Designing a nanobody against a Legionellales carrier domain

The chemical problem at this site is that acidic and greasy side chains lie close together on a small helical surface. A binder has to cover the hydrocarbon without burying a carboxylate that has no partner. The target is a carrier domain-containing protein from Legionellales, and the binder is a nanobody of 122 residues.

Target sequence: MDTLTRLKTMLSQEFGIEISQIDSQSTIQGNLNLDSVDVISLVASIEIKFNISLNEEDLLPIETLQQLADLIDERTKHG

Starting nanobody: QVQLQESGGGLVQAGGSLRLSCAASGSTFNIQRMGWYRQAPGKEREFVATIFRIGRTVYADSVKGRFTISRDNAKNTVYLQMNSLKPEDTAVYYCAVKLGPILGSSPKTFYWGQGTQVTVSS

All structures and binding outcomes here come from computational prediction, and none is measured. Residues are numbered sequentially along each chain, without an antibody numbering scheme. Each design edits the parent, meaning the best design up to that point.

1. The interface after Ile102Val is predicted to be about as stable as before. In the binder's CDR3, Ile102 only grazes target Gln21, and the shorter valine makes no lasting contact. So marginal a touch seems to be worth little. The parent is unchanged.

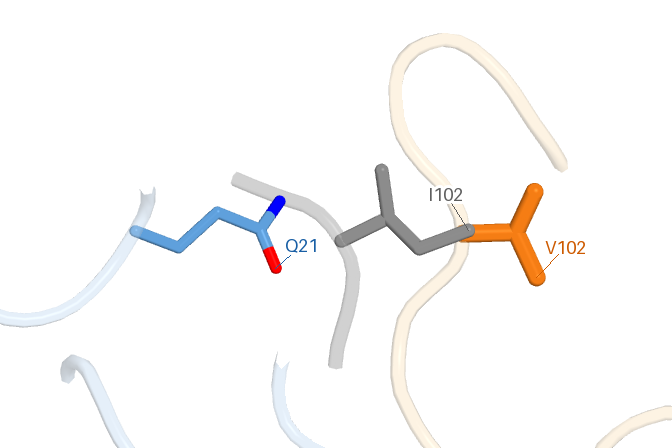
Ile102Val near target Gln21, with the old side chain gray, the new one orange and target residues blue. Throughout, dashed lines are the polar contacts of just the one model drawn; the discussion ignores those that don't recur across predictions.

2. For Phe52Arg, the predicted effect on binding is strongly unfavorable. The CDR2 phenylalanine lies against target Phe15, Val37, Asp38 and Ser41, whereas the arginine variant cannot be placed reliably. Despite the nearby acid, a flexible cation is probably a poor substitute for a ring covering nonpolar surface. Phe52 stays.

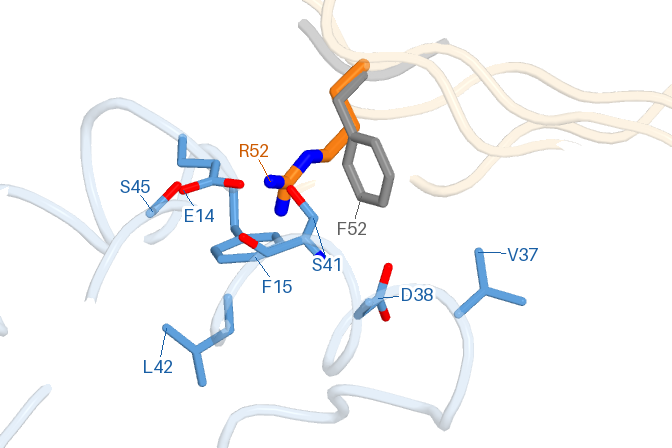
Phe52Arg laid onto the parent's pose, with target residues including Phe15, Val37, Asp38 and Ser41.

3. With Ile54Val, the binder is expected to bind much as before. Both side chains rest against target Glu14 from CDR2, so the carbon that valine lacks appears dispensable. The edit is not kept.

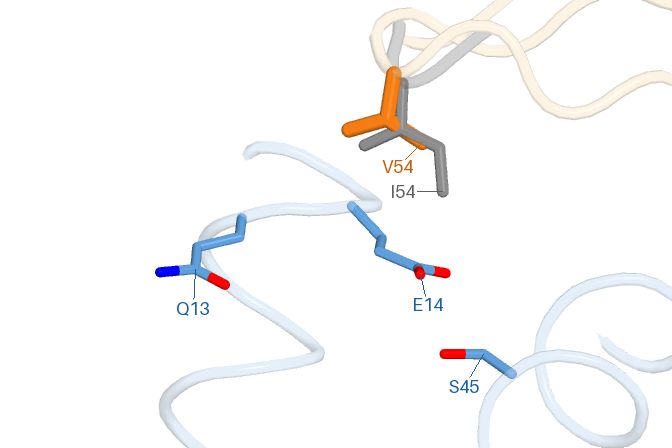
Ile54Val beside target Gln13, Glu14 and Ser45.

4. The modelled interface after Ile54Leu is more stable. Leucine keeps the contact with target Glu14 and also reaches Gln13. It branches farther from the backbone than isoleucine or valine, which may help it lie along the methylene groups of these polar residues. This design becomes the parent.

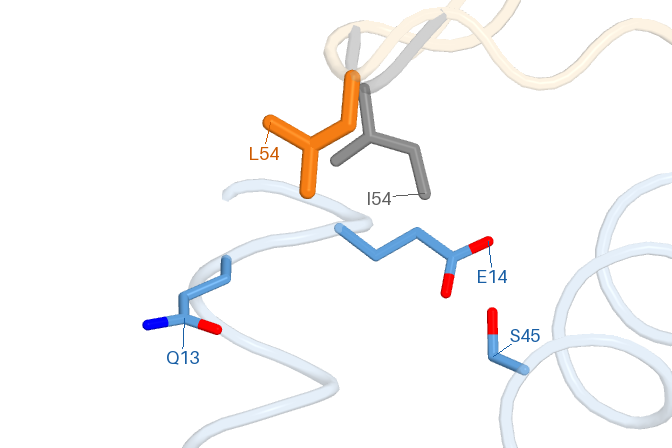
Ile54Leu beside target Gln13, Glu14 and Ser45.

5. Thr109Ser is predicted to be neutral for binding. Either residue at this CDR3 position hydrogen-bonds to target Asn33, suggesting that the hydroxyl does the work and the methyl adds little. The parent keeps threonine.

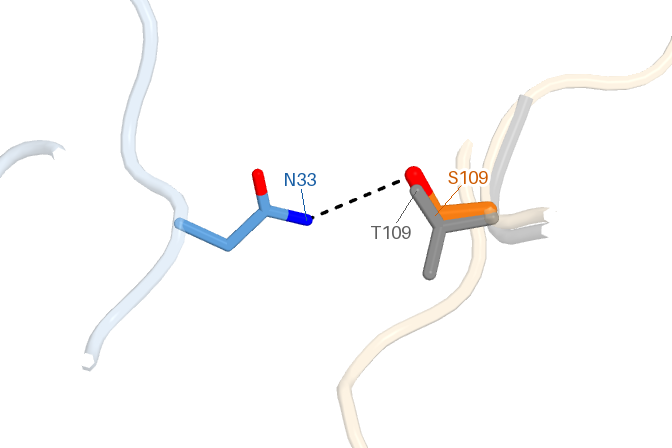
Thr109Ser next to target Asn33.

6. Carrying Gln32Lys, the binder is expected to bind less readily. Gln32 in CDR1 touches target Phe15 and hydrogen-bonds to its backbone. Lysine keeps the touch but trades that bond for one to the Asn33 backbone and a salt bridge with Asp38. The original bond may be worth more, particularly as binder Arg33 and Lys98 already pair with Asp38. Glutamine stays.

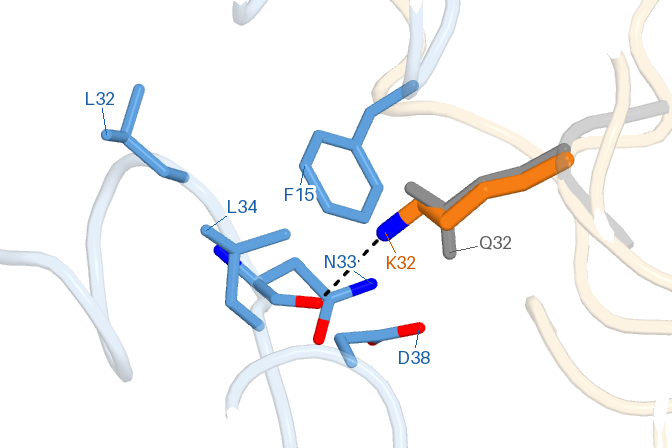
Gln32Lys among target Phe15, Leu32, Asn33, Leu34 and Asp38.

7. The interface after Ser106Thr is computed to be less stable. Neither side chain at this CDR3 position holds a contact with the target, yet binder Arg53 loses its packing against target Glu14. An indirect shift is possible, but the contacts do not show how it would arise. The edit is dropped.

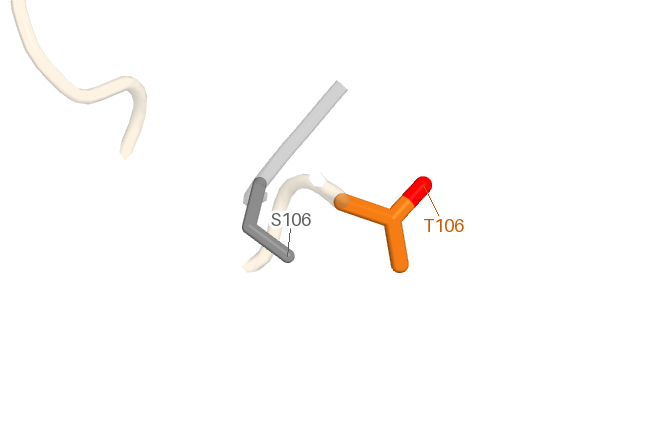
Ser106Thr, with no target residue near enough to draw.

8. Ile102Val, now in the parent containing Leu54, again has a neutral predicted effect. Here neither isoleucine nor valine engages the target steadily, so there is apparently little to lose. The parent stands.

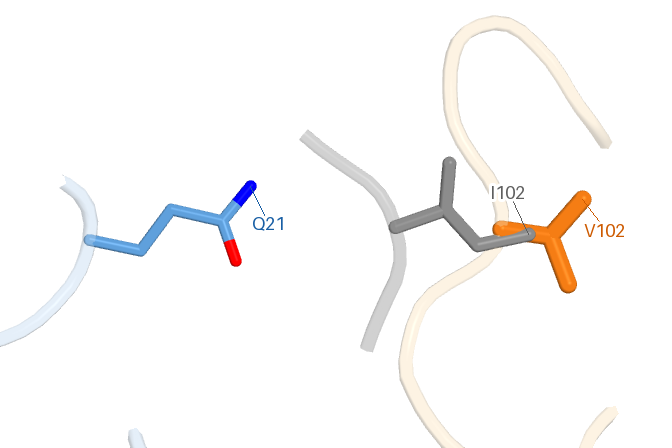
Ile102Val near target Gln21.

9. With Phe52Asp, the binder is predicted to bind far less readily. The ring's contacts with target Phe15, Val37, Asp38 and Ser41 give way to an uncertain binding arrangement. As with arginine, the likely cost is lost nonpolar cover, and a carboxylate may also repel Asp38. The edit is discarded.

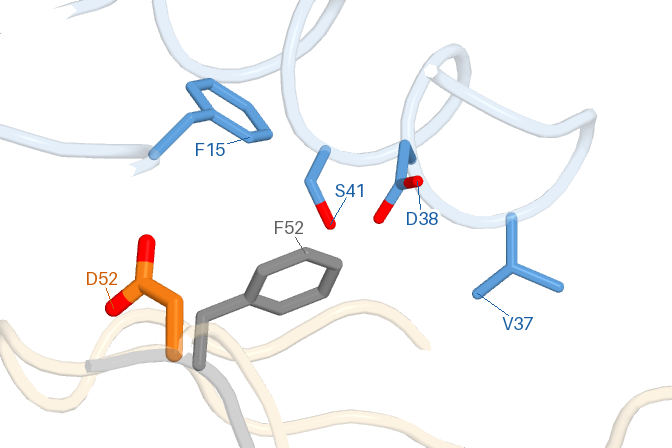
Phe52Asp facing target Phe15, Val37, Asp38 and Ser41.

10. The modelled interface after Lys98Ile is much less stable. Lys98 in CDR3 forms salt bridges with target Asp35 and Asp38 and donates a hydrogen bond to the Asn33 backbone. Isoleucine can do none of this, and no dependable pose emerges. This acidic pocket appears to need a charged donor, and lysine stays.

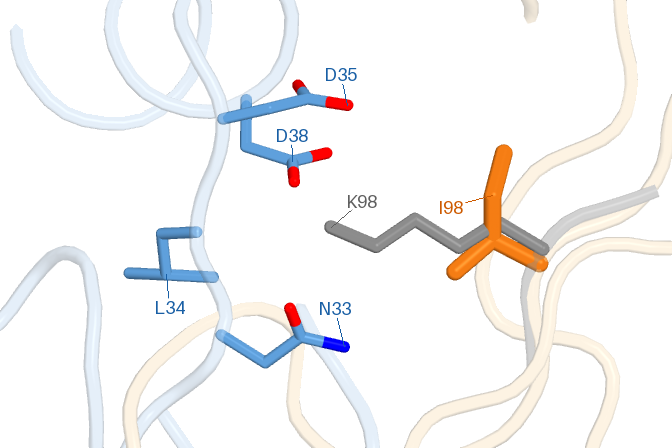
Lys98Ile laid onto the parent's pose, near target Asn33, Leu34, Asp35 and Asp38.

11. For Arg56Leu, the prediction is strongly unfavorable. Arg56 in CDR2 forms a salt bridge with target Glu14, hydrogen-bonds to Ser41 and Ser45, and lies along the helix around Ala44. The leucine variant has no trustworthy placement, probably because hydrocarbon leaves those polar groups without a partner. The parent keeps arginine.

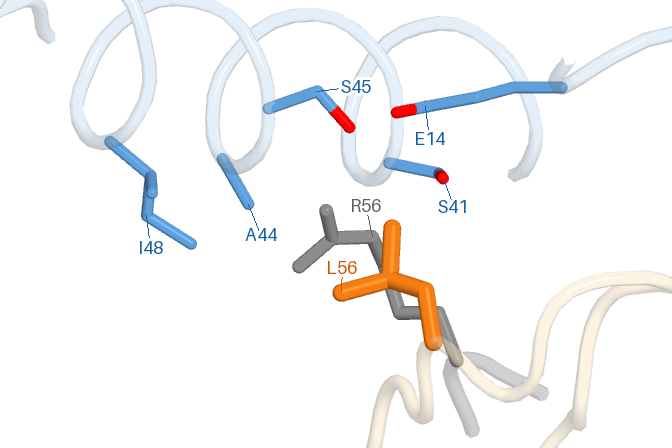
Arg56Leu beside target Glu14, Ser41, Ala44, Ser45 and Ile48.

12. With Phe52Asn, the binder is expected to bind far less readily. The packing against target Phe15, Val37 and their neighbors is again replaced by an unresolved pose. Asparagine is neutral, so charge alone cannot explain the losses here, and the missing hydrophobic ring is the likelier common cause. Phe52 is retained.

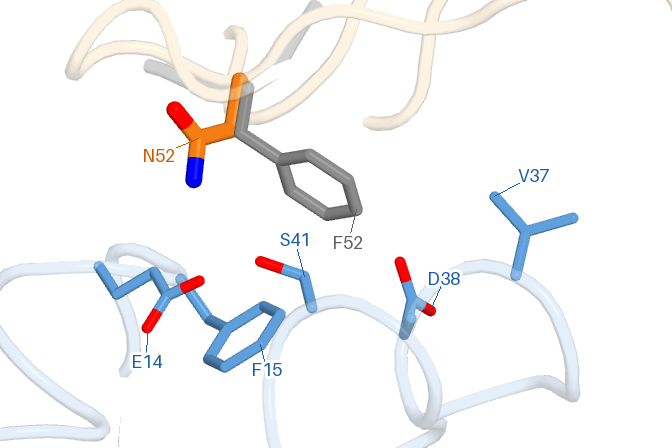
Phe52Asn laid onto the parent's pose, with target Glu14, Phe15, Val37, Asp38 and Ser41.

13. The interface after Arg56Asn is predicted to be about as stable as the parent's. Asparagine gives up the salt bridge and the helix packing but hydrogen-bonds to target Glu14, Ser41 and Ser45, while binder Val58 gains contact with Ser41. Set beside leucine, this suggests that hydrogen bonding matters more here than charge. The parent is unchanged.

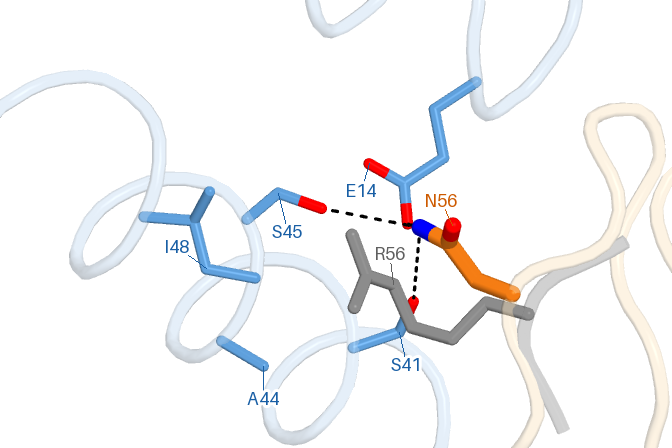
Arg56Asn beside target Glu14, Ser41, Ala44, Ser45 and Ile48.

14. Asn30Ser has an unfavorable computed effect on binding. Neither residue at this CDR1 position makes a persistent contact with the target, so the contacts leave the result unexplained. Asparagine stays.

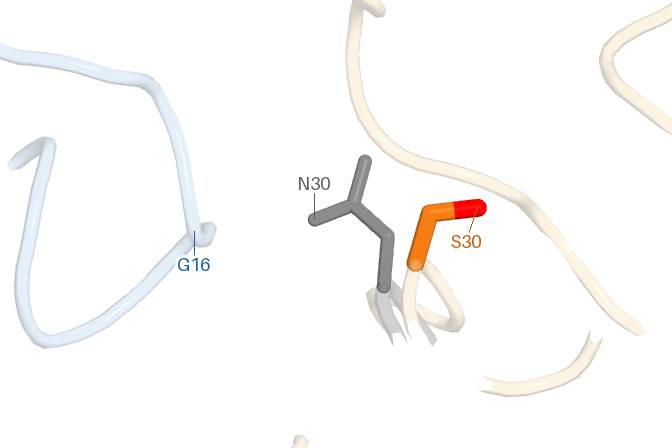
Asn30Ser near target Gly16.

15. Carrying Arg53Lys, the binder is predicted to bind less readily. Arg53 in CDR2 lies across target Glu14, Phe15 and Gly16, while the lysine variant cannot be positioned with assurance. Since the charge is preserved, the broad, flat guanidinium group may be what suits this stretch. The edit is dropped.

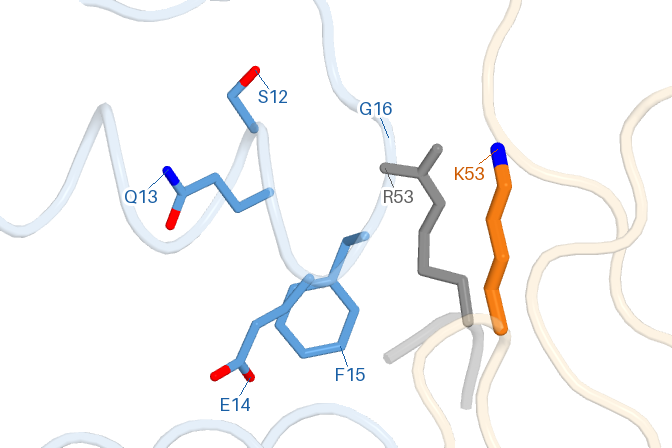
Arg53Lys along target Ser12, Gln13, Glu14, Phe15 and Gly16.

16. The modelled interface after Gly100Ala is much more stable. Glycine in CDR3 only brushes target Phe15, whereas alanine sits against Gly16, and binder Pro101 gains a contact with Asn33 relative to the parent. The methyl probably fills space left open by a target residue with no side chain, and it may also stiffen the loop. This design, with Leu54 and Ala100, becomes the parent.

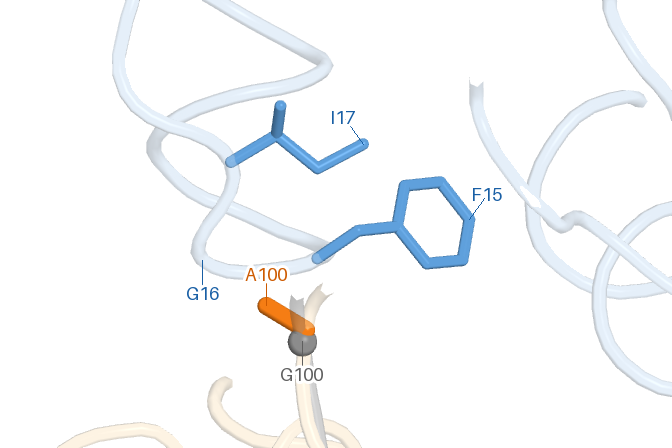
Gly100Ala beside target Phe15, Gly16 and Ile17.

17. For Ile102Leu, the predicted effect is neutral. Leucine skims target Gln21 just as isoleucine does, and binder Pro101 loses its contact with Ile17 at no evident cost. As with valine, the exact shape at this edge seems unimportant. The parent stands.

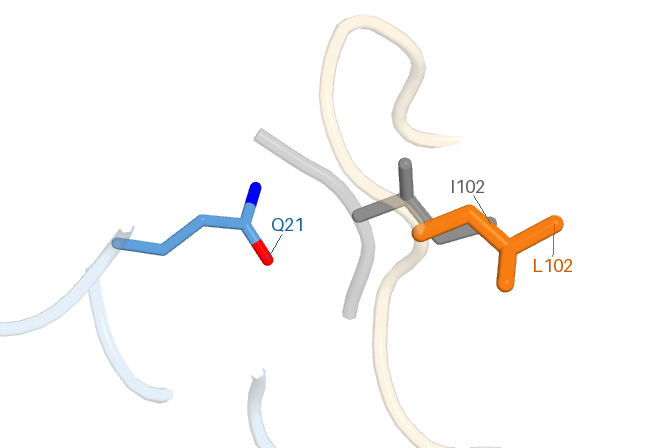
Ile102Leu near target Gln21.

18. With Gln32Leu, the binder is expected to bind less readily. Leucine still touches target Phe15 but cannot hydrogen-bond to its backbone. Lysine loses the same bond, which strengthens the inference that it is glutamine's main contribution. The edit is not kept.

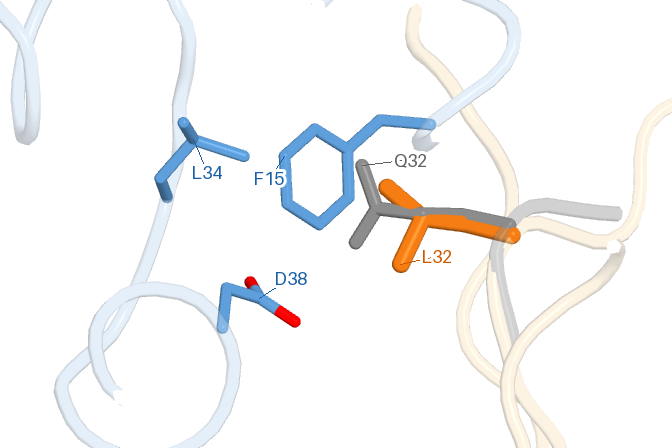
Gln32Leu near target Phe15, Leu34 and Asp38.

19. The interface after Pro101Phe is computed to be about as stable as before. Proline in CDR3 contacts target Ile17 and Asn33, while phenylalanine contacts Asn31 and Asn33, and binder Gln32 gains a hydrogen bond to Asp38. The gains and losses appear to balance, and proline stays.

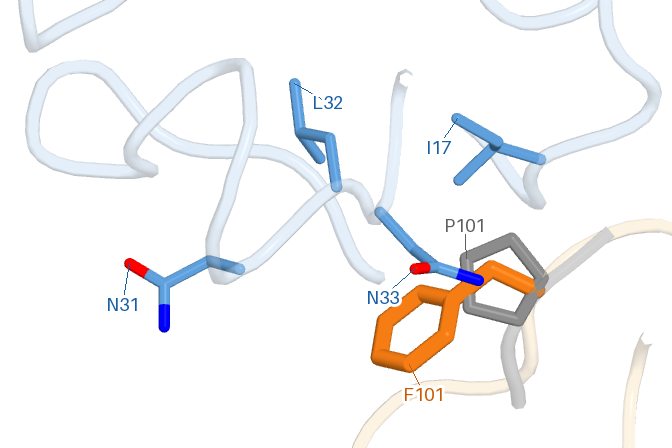
Pro101Phe among target Ile17, Asn31, Leu32 and Asn33.

The best design overall is design 16, which carries Ile54Leu and Gly100Ala. It is predicted to bind far better than the starting nanobody, although its modelled interface is only moderately certain.

Final nanobody: QVQLQESGGGLVQAGGSLRLSCAASGSTFNIQRMGWYRQAPGKEREFVATIFRLGRTVYADSVKGRFTISRDNAKNTVYLQMNSLKPEDTAVYYCAVKLAPILGSSPKTFYWGQGTQVTVSS

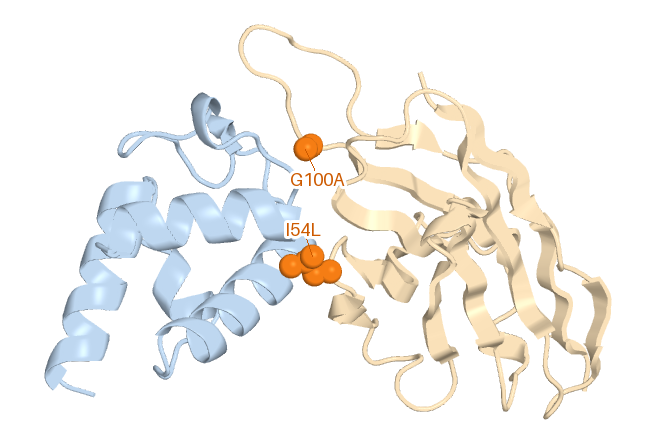
The final complex, with the target pale blue, the binder pale orange and the changed side chains, Leu54 and Ala100, as orange spheres.

For this target, the predictions favor a hydrophobic ring at binder position 52, over target Phe15 and Val37, with polar partners around it. Binder Lys98 supplies a cation for target Asp35 and Asp38, as does the untested Arg33. Binder position 56 needs hydrogen bonds to target Glu14, Ser41 and Ser45, which arginine or asparagine can provide. Along the target stretch from Gln13 to Gly16, the favored binder residues are Gln32 for its backbone bond, Arg53 for its broad contact, and Leu54 and Ala100 for close nonpolar fit.

Binder positions 101, 102 and 109 tolerate the replacements tried, without predicted gain. The predictions argue against polar or charged residues at 52, and against purely aliphatic ones at 32, 56 or 98. They also caution against assuming that an extra salt bridge helps, or that a mild swap is harmless, even at Asn30 and Ser106, which make no steady contact with the target.